# Reshaping a nanobody for a DUF2591 protein

The target was a DUF2591 domain-containing protein from Enterobacteriaceae.

Target sequence: MKVKTSQLTGRQLDFATAVSIGWGDGGYRERHLHILPEYTTGWMECGGVLTEFITGLALHNRKEHWIASALNGPSQVGKSPQEAICRAVVLARLGDEVDIPDELTN

Starting nanobody, numbered sequentially along the chain: QVQLVESGGGLVQAGGSLRLSCAASGFTFVIVPMYWYRQAPGKEREWVAAIASSGDKTEYADSVKGRFTISRDNAKNTVYLQMNSLKPEDTAVYYCYVSFLGEYWGQGTQVTVSA

The predicted pose of the binder on its target:
């Protein structure tokens, strides 16, 4: 199923983030969904993504949302810094739509 | 650049144990899963085990479940494969693998299990 990058959240966004950095190239993408990193909720994983790919991260405190941008990419917004970071990387590396496995669409 | 260096292979009798190590460098180890593969002579390379970036979730090929344990130490950028109850069919070159902005393989370490 194709999903807009700006609408990705939770495990769908975790999946898209993993794919954007090369996950699944060994043919195990669908088999390994339960080892899918928790980029959107874990600072260890998201912190690594931040340092590798992100050039800007800001809080709009009156709006209660975060804005992130990757190198040479448009900004993305999220309810959390991890969500904004992951959406920005996904947009920059995969574009504005991502194919999401059926297992993650329910 | 990305480097993966396996060690710990050797010759062991059936029923024995070995522990393999894979030292990783040149990439952000903590954000990606890590994998072990193996290749027996005349066969295609096959997946053996996978471990999540946090180390808390693992997967195994059916042929090794209950005998092999994958683990990782994120402070040392190292992945391990504890191999117990070894069988002659486990004889292979064992490879560490990562997919991060490309596919990277170690040089491999030979495991030989004699009857």

All structures and binding changes described here are computational predictions, not laboratory observations.

## 1. A52G+S54D

For A52G+S54D, predicted binding to the target held about steady. In the binder's CDR2, A52 had rested against target I35, which glycine only grazed. D54 put a negative charge near target E45, where serine had made little contact. Neither looked helpful, but together they cost little or nothing. The starting design remained the template, the best design so far and the basis for the next variant.

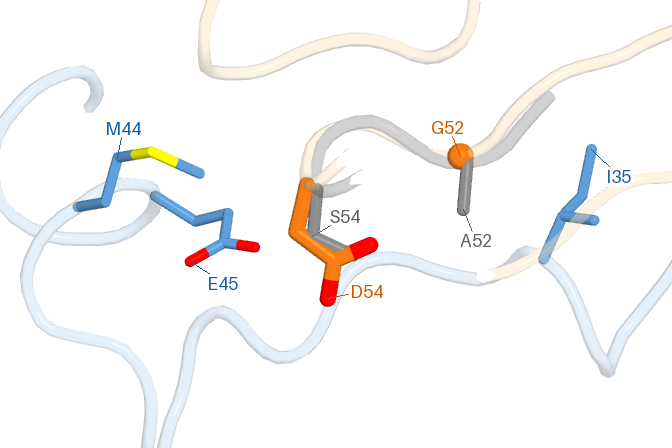
A52G+S54D near target I35, M44 and E45, with old side chains in gray, new ones in orange and target residues in blue. These views use one predicted model apiece and draw its polar contacts as dashes; only those that persist from model to model count as bonds in the text.

## 2. S54Y

In terms of predicted binding, S54Y made the binder inferior to the template. The tyrosine reached from CDR2 to target M44 and E45, hydrogen bonding to the latter. Over in CDR3, however, binder F100 lost contact with target F53. Accommodating the ring may have disturbed packing elsewhere, so new local contacts did not guarantee a gain.

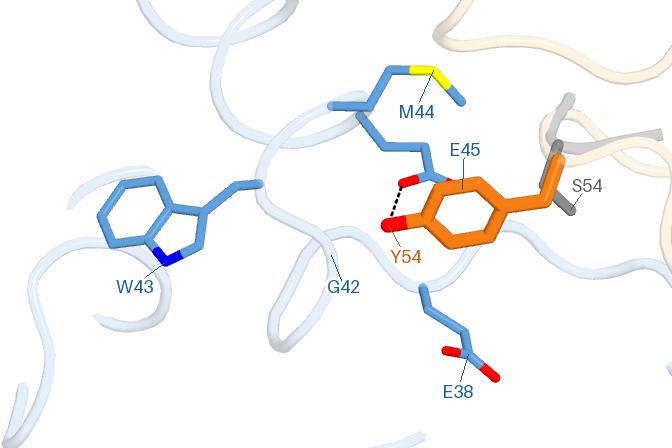
S54Y near target E38, W43, M44 and E45.

## 3. V30Y+S53F

With V30Y+S53F, the binder was predicted to hold the target far more loosely. V30 in CDR1 had leaned on target M44, and S53 in CDR2 had hydrogen bonded to target E45. The variant could not be placed reliably on the target. Phenylalanine cannot make serine's bond, and either ring might have crowded the interface.

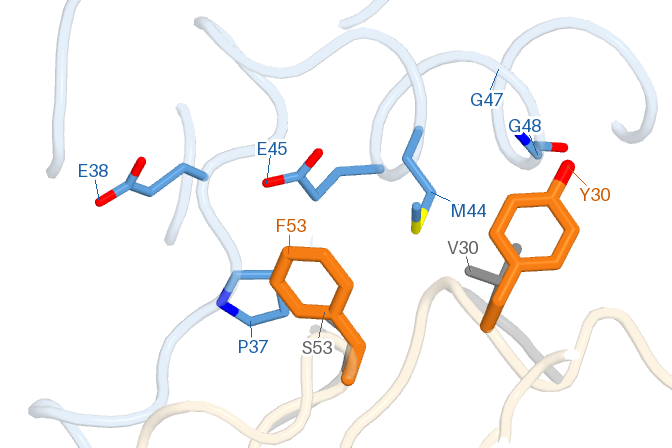
V30Y+S53F near target P37, M44, E45 and G48.

## 4. I31K+Y35F

The binder bearing I31K+Y35F was expected to stick far worse than the template. I31 in CDR1 had nestled among target I21, E45 and G48, while binder Y35 had hydrogen bonded to target W23. No trustworthy complex emerged. Burying a charge in isoleucine's place was a plausible cause, although lysine was not tested alone.

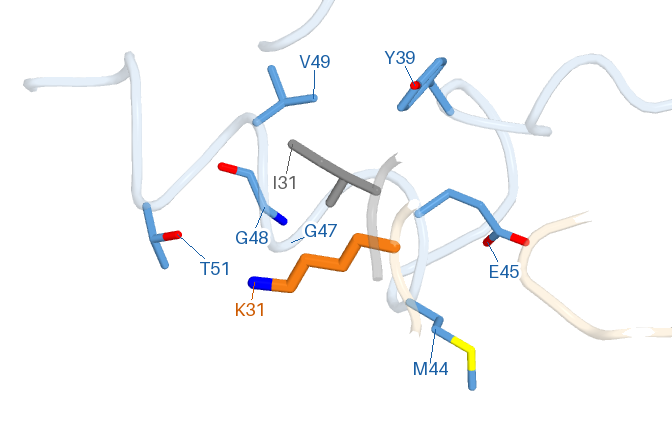
I31K near target Y39, E45, G48 and V49.

## 5. F100M

F100M, compared with the template, was predicted to reduce affinity. The CDR3 phenylalanine had spanned target I21, E52 and F53, whereas methionine kept only E52. Both side chains are hydrophobic, but a slim, flexible chain apparently could not cover this patch as a broad ring did.

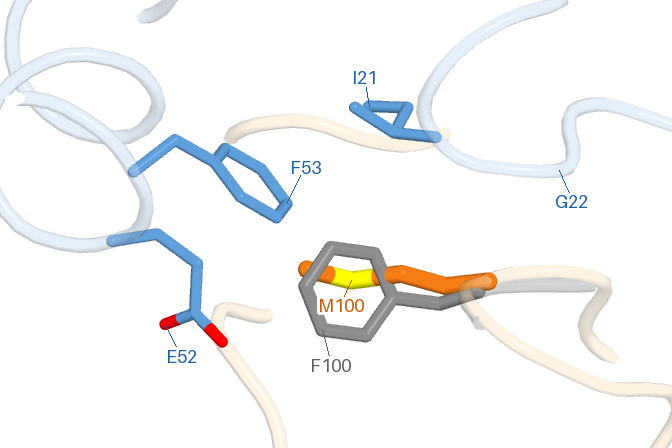
F100M near target I21, E52 and F53.

## 6. V30W+L101F

V30W+L101F was unfavorable for predicted binding. Binder W30 touched target M44, as valine had. In CDR3, F101 kept leucine's contacts with target I21 and F53 and added R93, but lost the backbone hydrogen bond to I21. Neighboring binder F100 also came away from target I21, E52 and F53, suggesting that the added bulk unseated the loop.

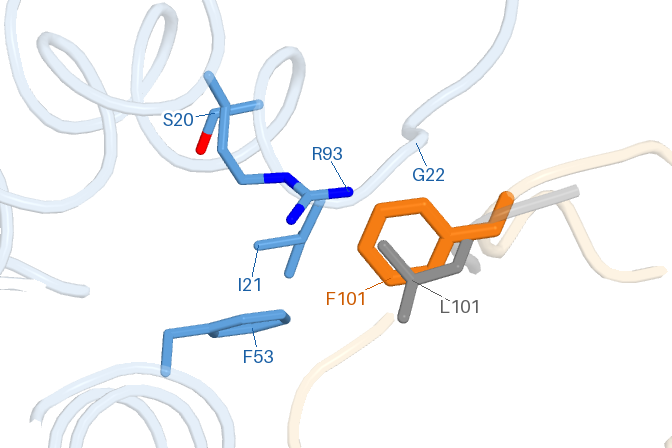
L101F near target I21, F53 and R93.

## 7. I31V+T58Q

For I31V+T58Q, computed binding was lower. Binder V31 retained the backbone hydrogen bond to target Y39 but, a carbon shorter than isoleucine, no longer reached target I21. Binder F100 also lost target F53. Position 58 in CDR2 only skimmed the target before and after, making the shortened side chain the likelier cause.

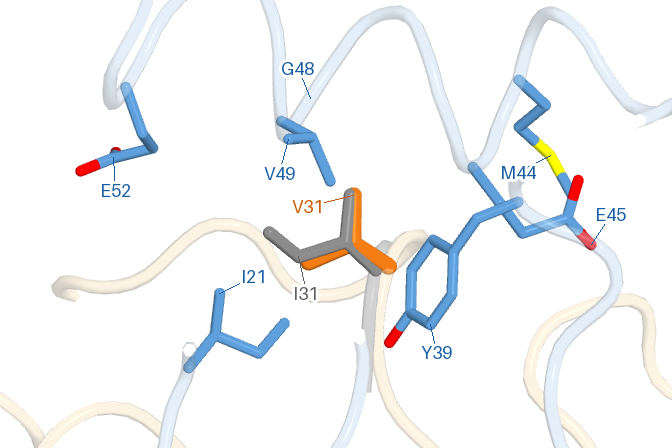
I31V near target I21, Y39, E45 and G48.

## 8. Y97F+L101Y

In predicted binding, Y97F+L101Y left the binder far inferior to the template. Within CDR3, Y97 had merely brushed target D25, while L101 had sat against target I21 and F53. The variant's placement was too uncertain to interpret. Together with variant 6, it hinted that position 101 tolerated rings poorly, though both variants carried a second swap.

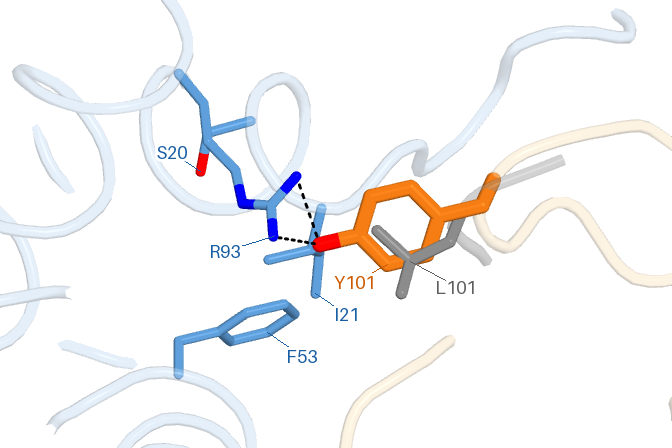
L101Y near target S20, I21, F53 and R93.

## 9. P33I

With P33I, the binder was predicted to grip the target more tightly. The CDR1 isoleucine met the same target residues as proline, W23, I35 and P37, and nearby binder I31 gained contact with target V49. The larger, branched side chain probably filled this hydrophobic patch better, and removing proline may have let the loop settle. This variant became the template.

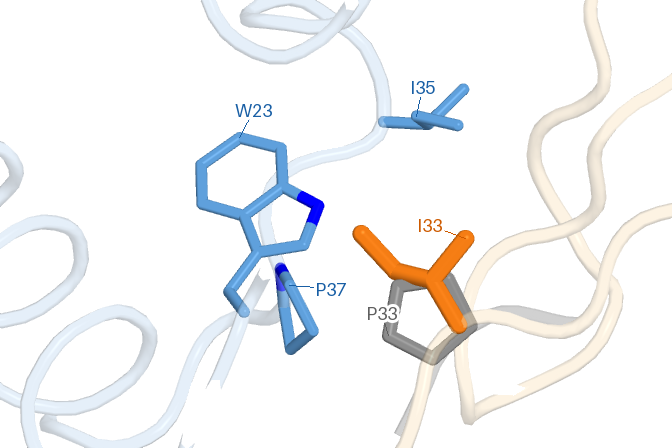
P33I near target W23, I35 and P37.

## 10. Y35N+A50D

The binder bearing Y35N+A50D was expected to stick worse than the new template. D50 in CDR2 gained a hydrogen bond to target H32 and firmer contact with target I35, but binder E59 stopped nestling against that histidine. In CDR1, N35 gave up tyrosine's bond to target W23 and found no lasting partner. The new bond may not have repaid the cost of stripping water from aspartate.

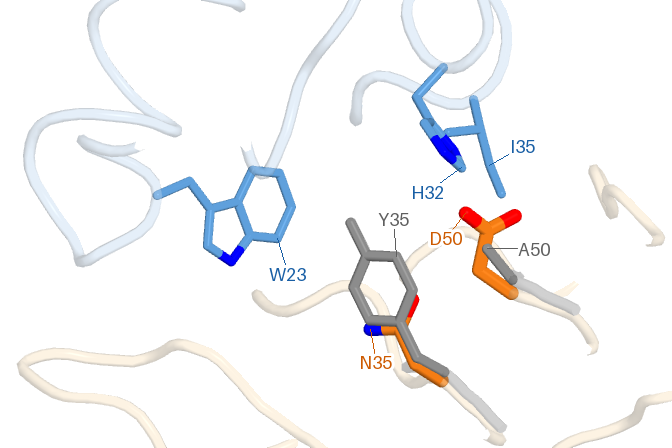
Y35N+A50D near target W23, H32 and I35.

## 11. V30T+A52G

V30T+A52G was predicted to enhance affinity over the template. T30 in CDR1, similar in shape to valine but more polar, still leaned on target M44. G52 in CDR2 gave up most of alanine's contact with target I35. These contacts did not explain the gain, and neither swap was tested alone. Both joined P33I in the template.

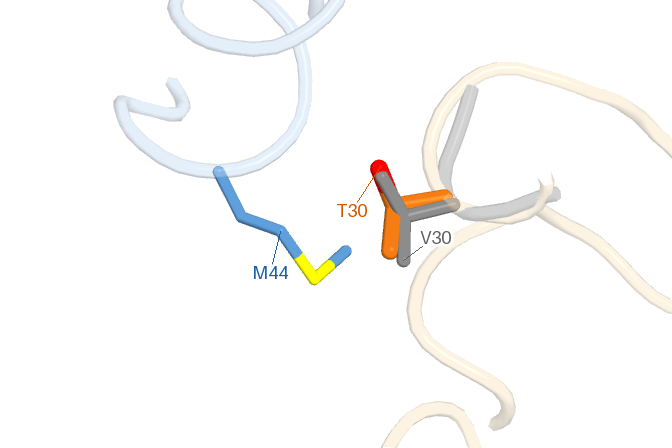
V30T near target M44.

## 12. S53D+Y97V

S53D+Y97V was unfavorable for computed binding. Binder S53 had hydrogen bonded to target E45, and aspartate replaced that pairing with a presumably repulsive meeting of negative charges. In CDR3, V97 lost tyrosine's faint touch on target G26, and S99 lost its bond to the backbone of target G22. Either swap could have contributed.

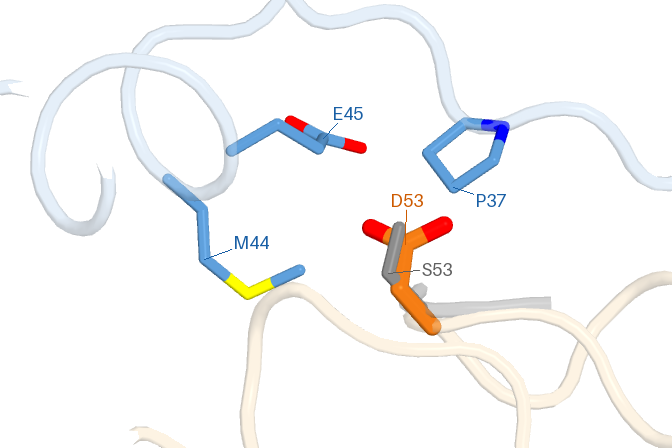
S53D near target P37, M44 and E45.

## 13. I33K+E103M

For I33K+E103M, predicted binding was far lower. Binder I33 had lain against target W23, I35 and P37, and E103 in CDR3 against target D25. No dependable arrangement was found for the variant. Forcing a charge into that hydrophobic patch seemed the likeliest problem, though methionine's part remained unknown.

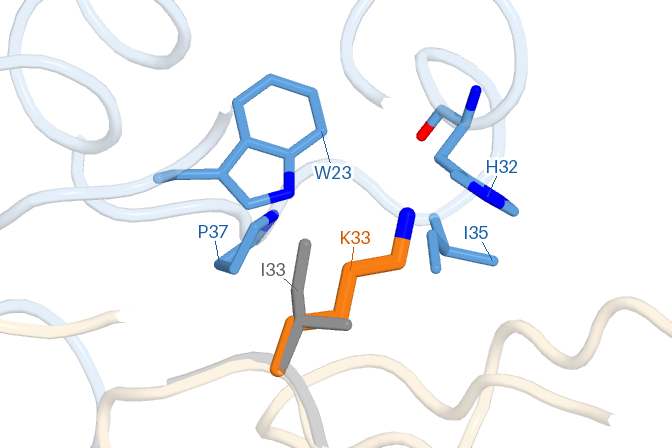
I33K, laid onto the earlier design's pose, near target W23, H32, I35 and P37.

## 14. Y35F+S99Y

In terms of modelled binding, Y35F+S99Y made the binder inferior to the template. Binder F35 touched target H32 but lacked the hydroxyl that had bonded to W23. In CDR3, Y99 traded serine's bond to the target G22 backbone for contact along G22, W23 and G24. Binder T28, I31 and F100 each lost some packing, as though the larger residue had shifted the fit.

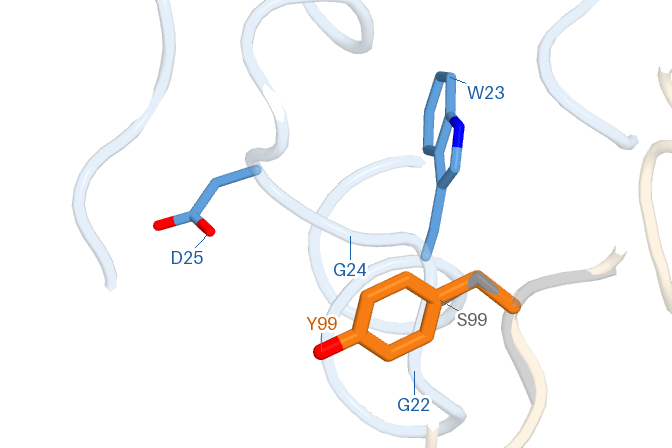
S99Y near target G22, W23 and G24.

## 15. I31L+K57R

With I31L+K57R, the binder was predicted to hold on far more loosely. Binder L31 lay against target Y39 instead of E45, and binder T28 lost target G48. In CDR2, R57 added a salt bridge to target E38 and a hydrogen bond to the target H34 backbone, but approached positively charged target R11. Repulsion or altered CDR1 packing may have outweighed those additions.

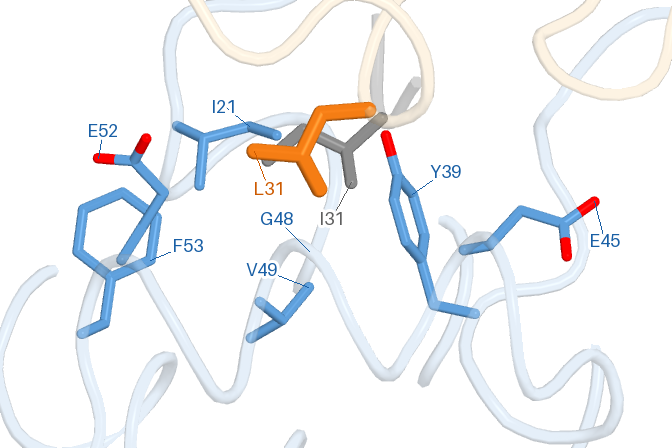
I31L near target I21, Y39, E45, G48 and V49.

## 16. I31L+Y97N

The binder bearing I31L+Y97N was expected to stick worse than the template. Leucine again exchanged target E45 for Y39, and binder T28 again lost target G48. In CDR3, N97 made no stable contact, and S99 lost its bond to target G22. The repeated pattern suggested that isoleucine's branching mattered, although I31L was never isolated.

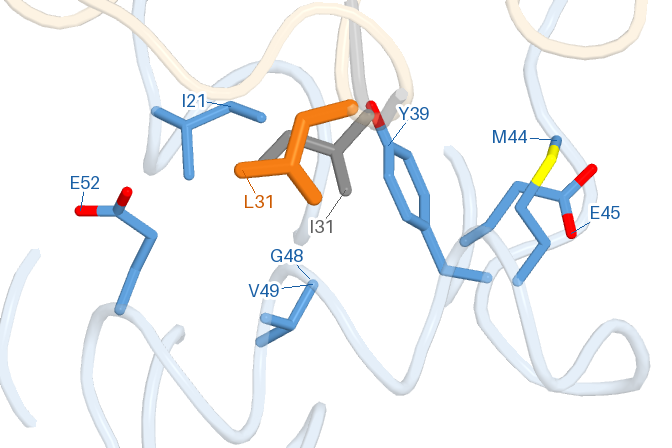
I31L near target I21, Y39, M44, E45 and G48.

## 17. Y35V+T58S

Y35V+T58S, compared with the template, was predicted to enhance affinity. V35 in CDR1 surrendered the hydrogen bond to target W23 and hardly reached the target, while S58 in CDR2 stayed peripheral. Yet binder I33 now also met target Y28 and H32, and framework W47 met target R31.

Removing the ring may have let these neighbors close in. Asparagine in variant 10 was also small, but it was polar and came with A50D. Both new swaps entered the template.

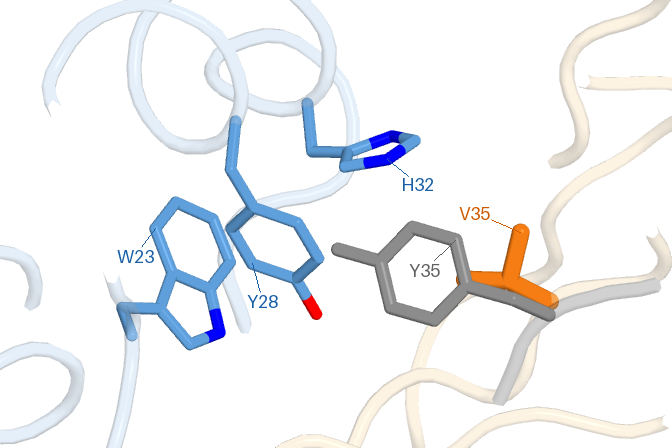
Y35V near target W23, Y28 and H32.

## 18. G52A+S54N

G52A+S54N was unfavorable for predicted binding. Before and after, these CDR2 positions made only glancing contact, 52 with target I35 and 54 with target M44 and E45. The contacts offered no explanation, and the template stayed unchanged.

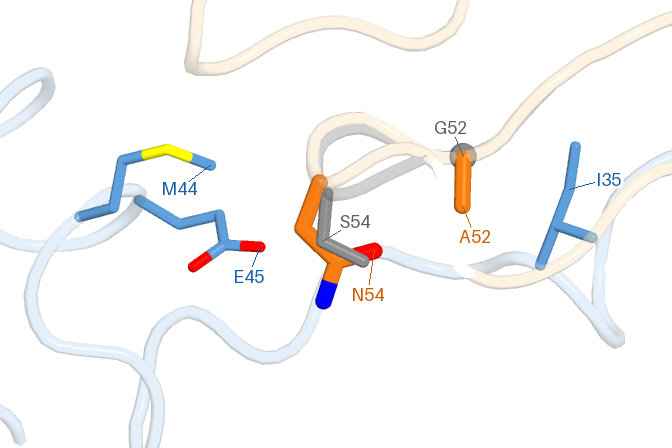
G52A+S54N near target I35, M44 and E45.

## The final design

The best design was variant 17, which carried V30T+P33I+Y35V+A52G+T58S. It was predicted to bind far better than the starting nanobody, with a confidently modelled interface.

Final sequence: QVQLVESGGGLVQAGGSLRLSCAASGFTFTIVIMVWYRQAPGKEREWVAAIGSSGDKSEYADSVKGRFTISRDNAKNTVYLQMNSLKPEDTAVYYCYVSFLGEYWGQGTQVTVSA

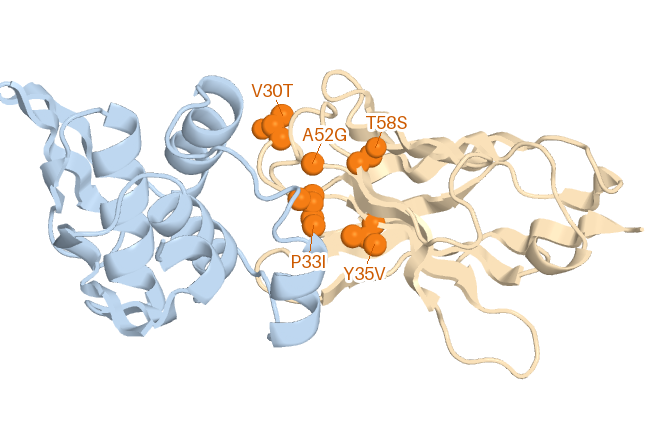
The final complex, with the target in pale blue, the binder in pale orange and side chains that differ from the start as orange spheres.

## What this target wants from a binder

The predictions favored branched hydrophobic side chains in CDR1. Binder I31 fitted among target I21, E45, G48 and V49, and binder I33 covered target W23, Y28, H32, I35 and P37. In CDR3, they favored phenylalanine at 100, against target I21 and E52, and leucine at 101, against target I21 and F53 with its backbone hydrogen bond intact.

Polar binder residues supplied hydrogen bonds around this core: T28 to target E52, S53 to target E45, E59 to target H32, S99 to the target G22 backbone and framework Y37 to target R31. The binder's compact T30, V35, G52 and S58 were favored too, though only as parts of paired swaps.

The predictions argued against lysine at binder positions 31 and 33, reshaping I31, an acid at 53, and new aromatic rings at 30, 53, 54, 99 or 101, with most of that evidence also coming from pairs. Overall, they favored side chains that let their neighbors pack well over those that added contacts at a neighbor's expense.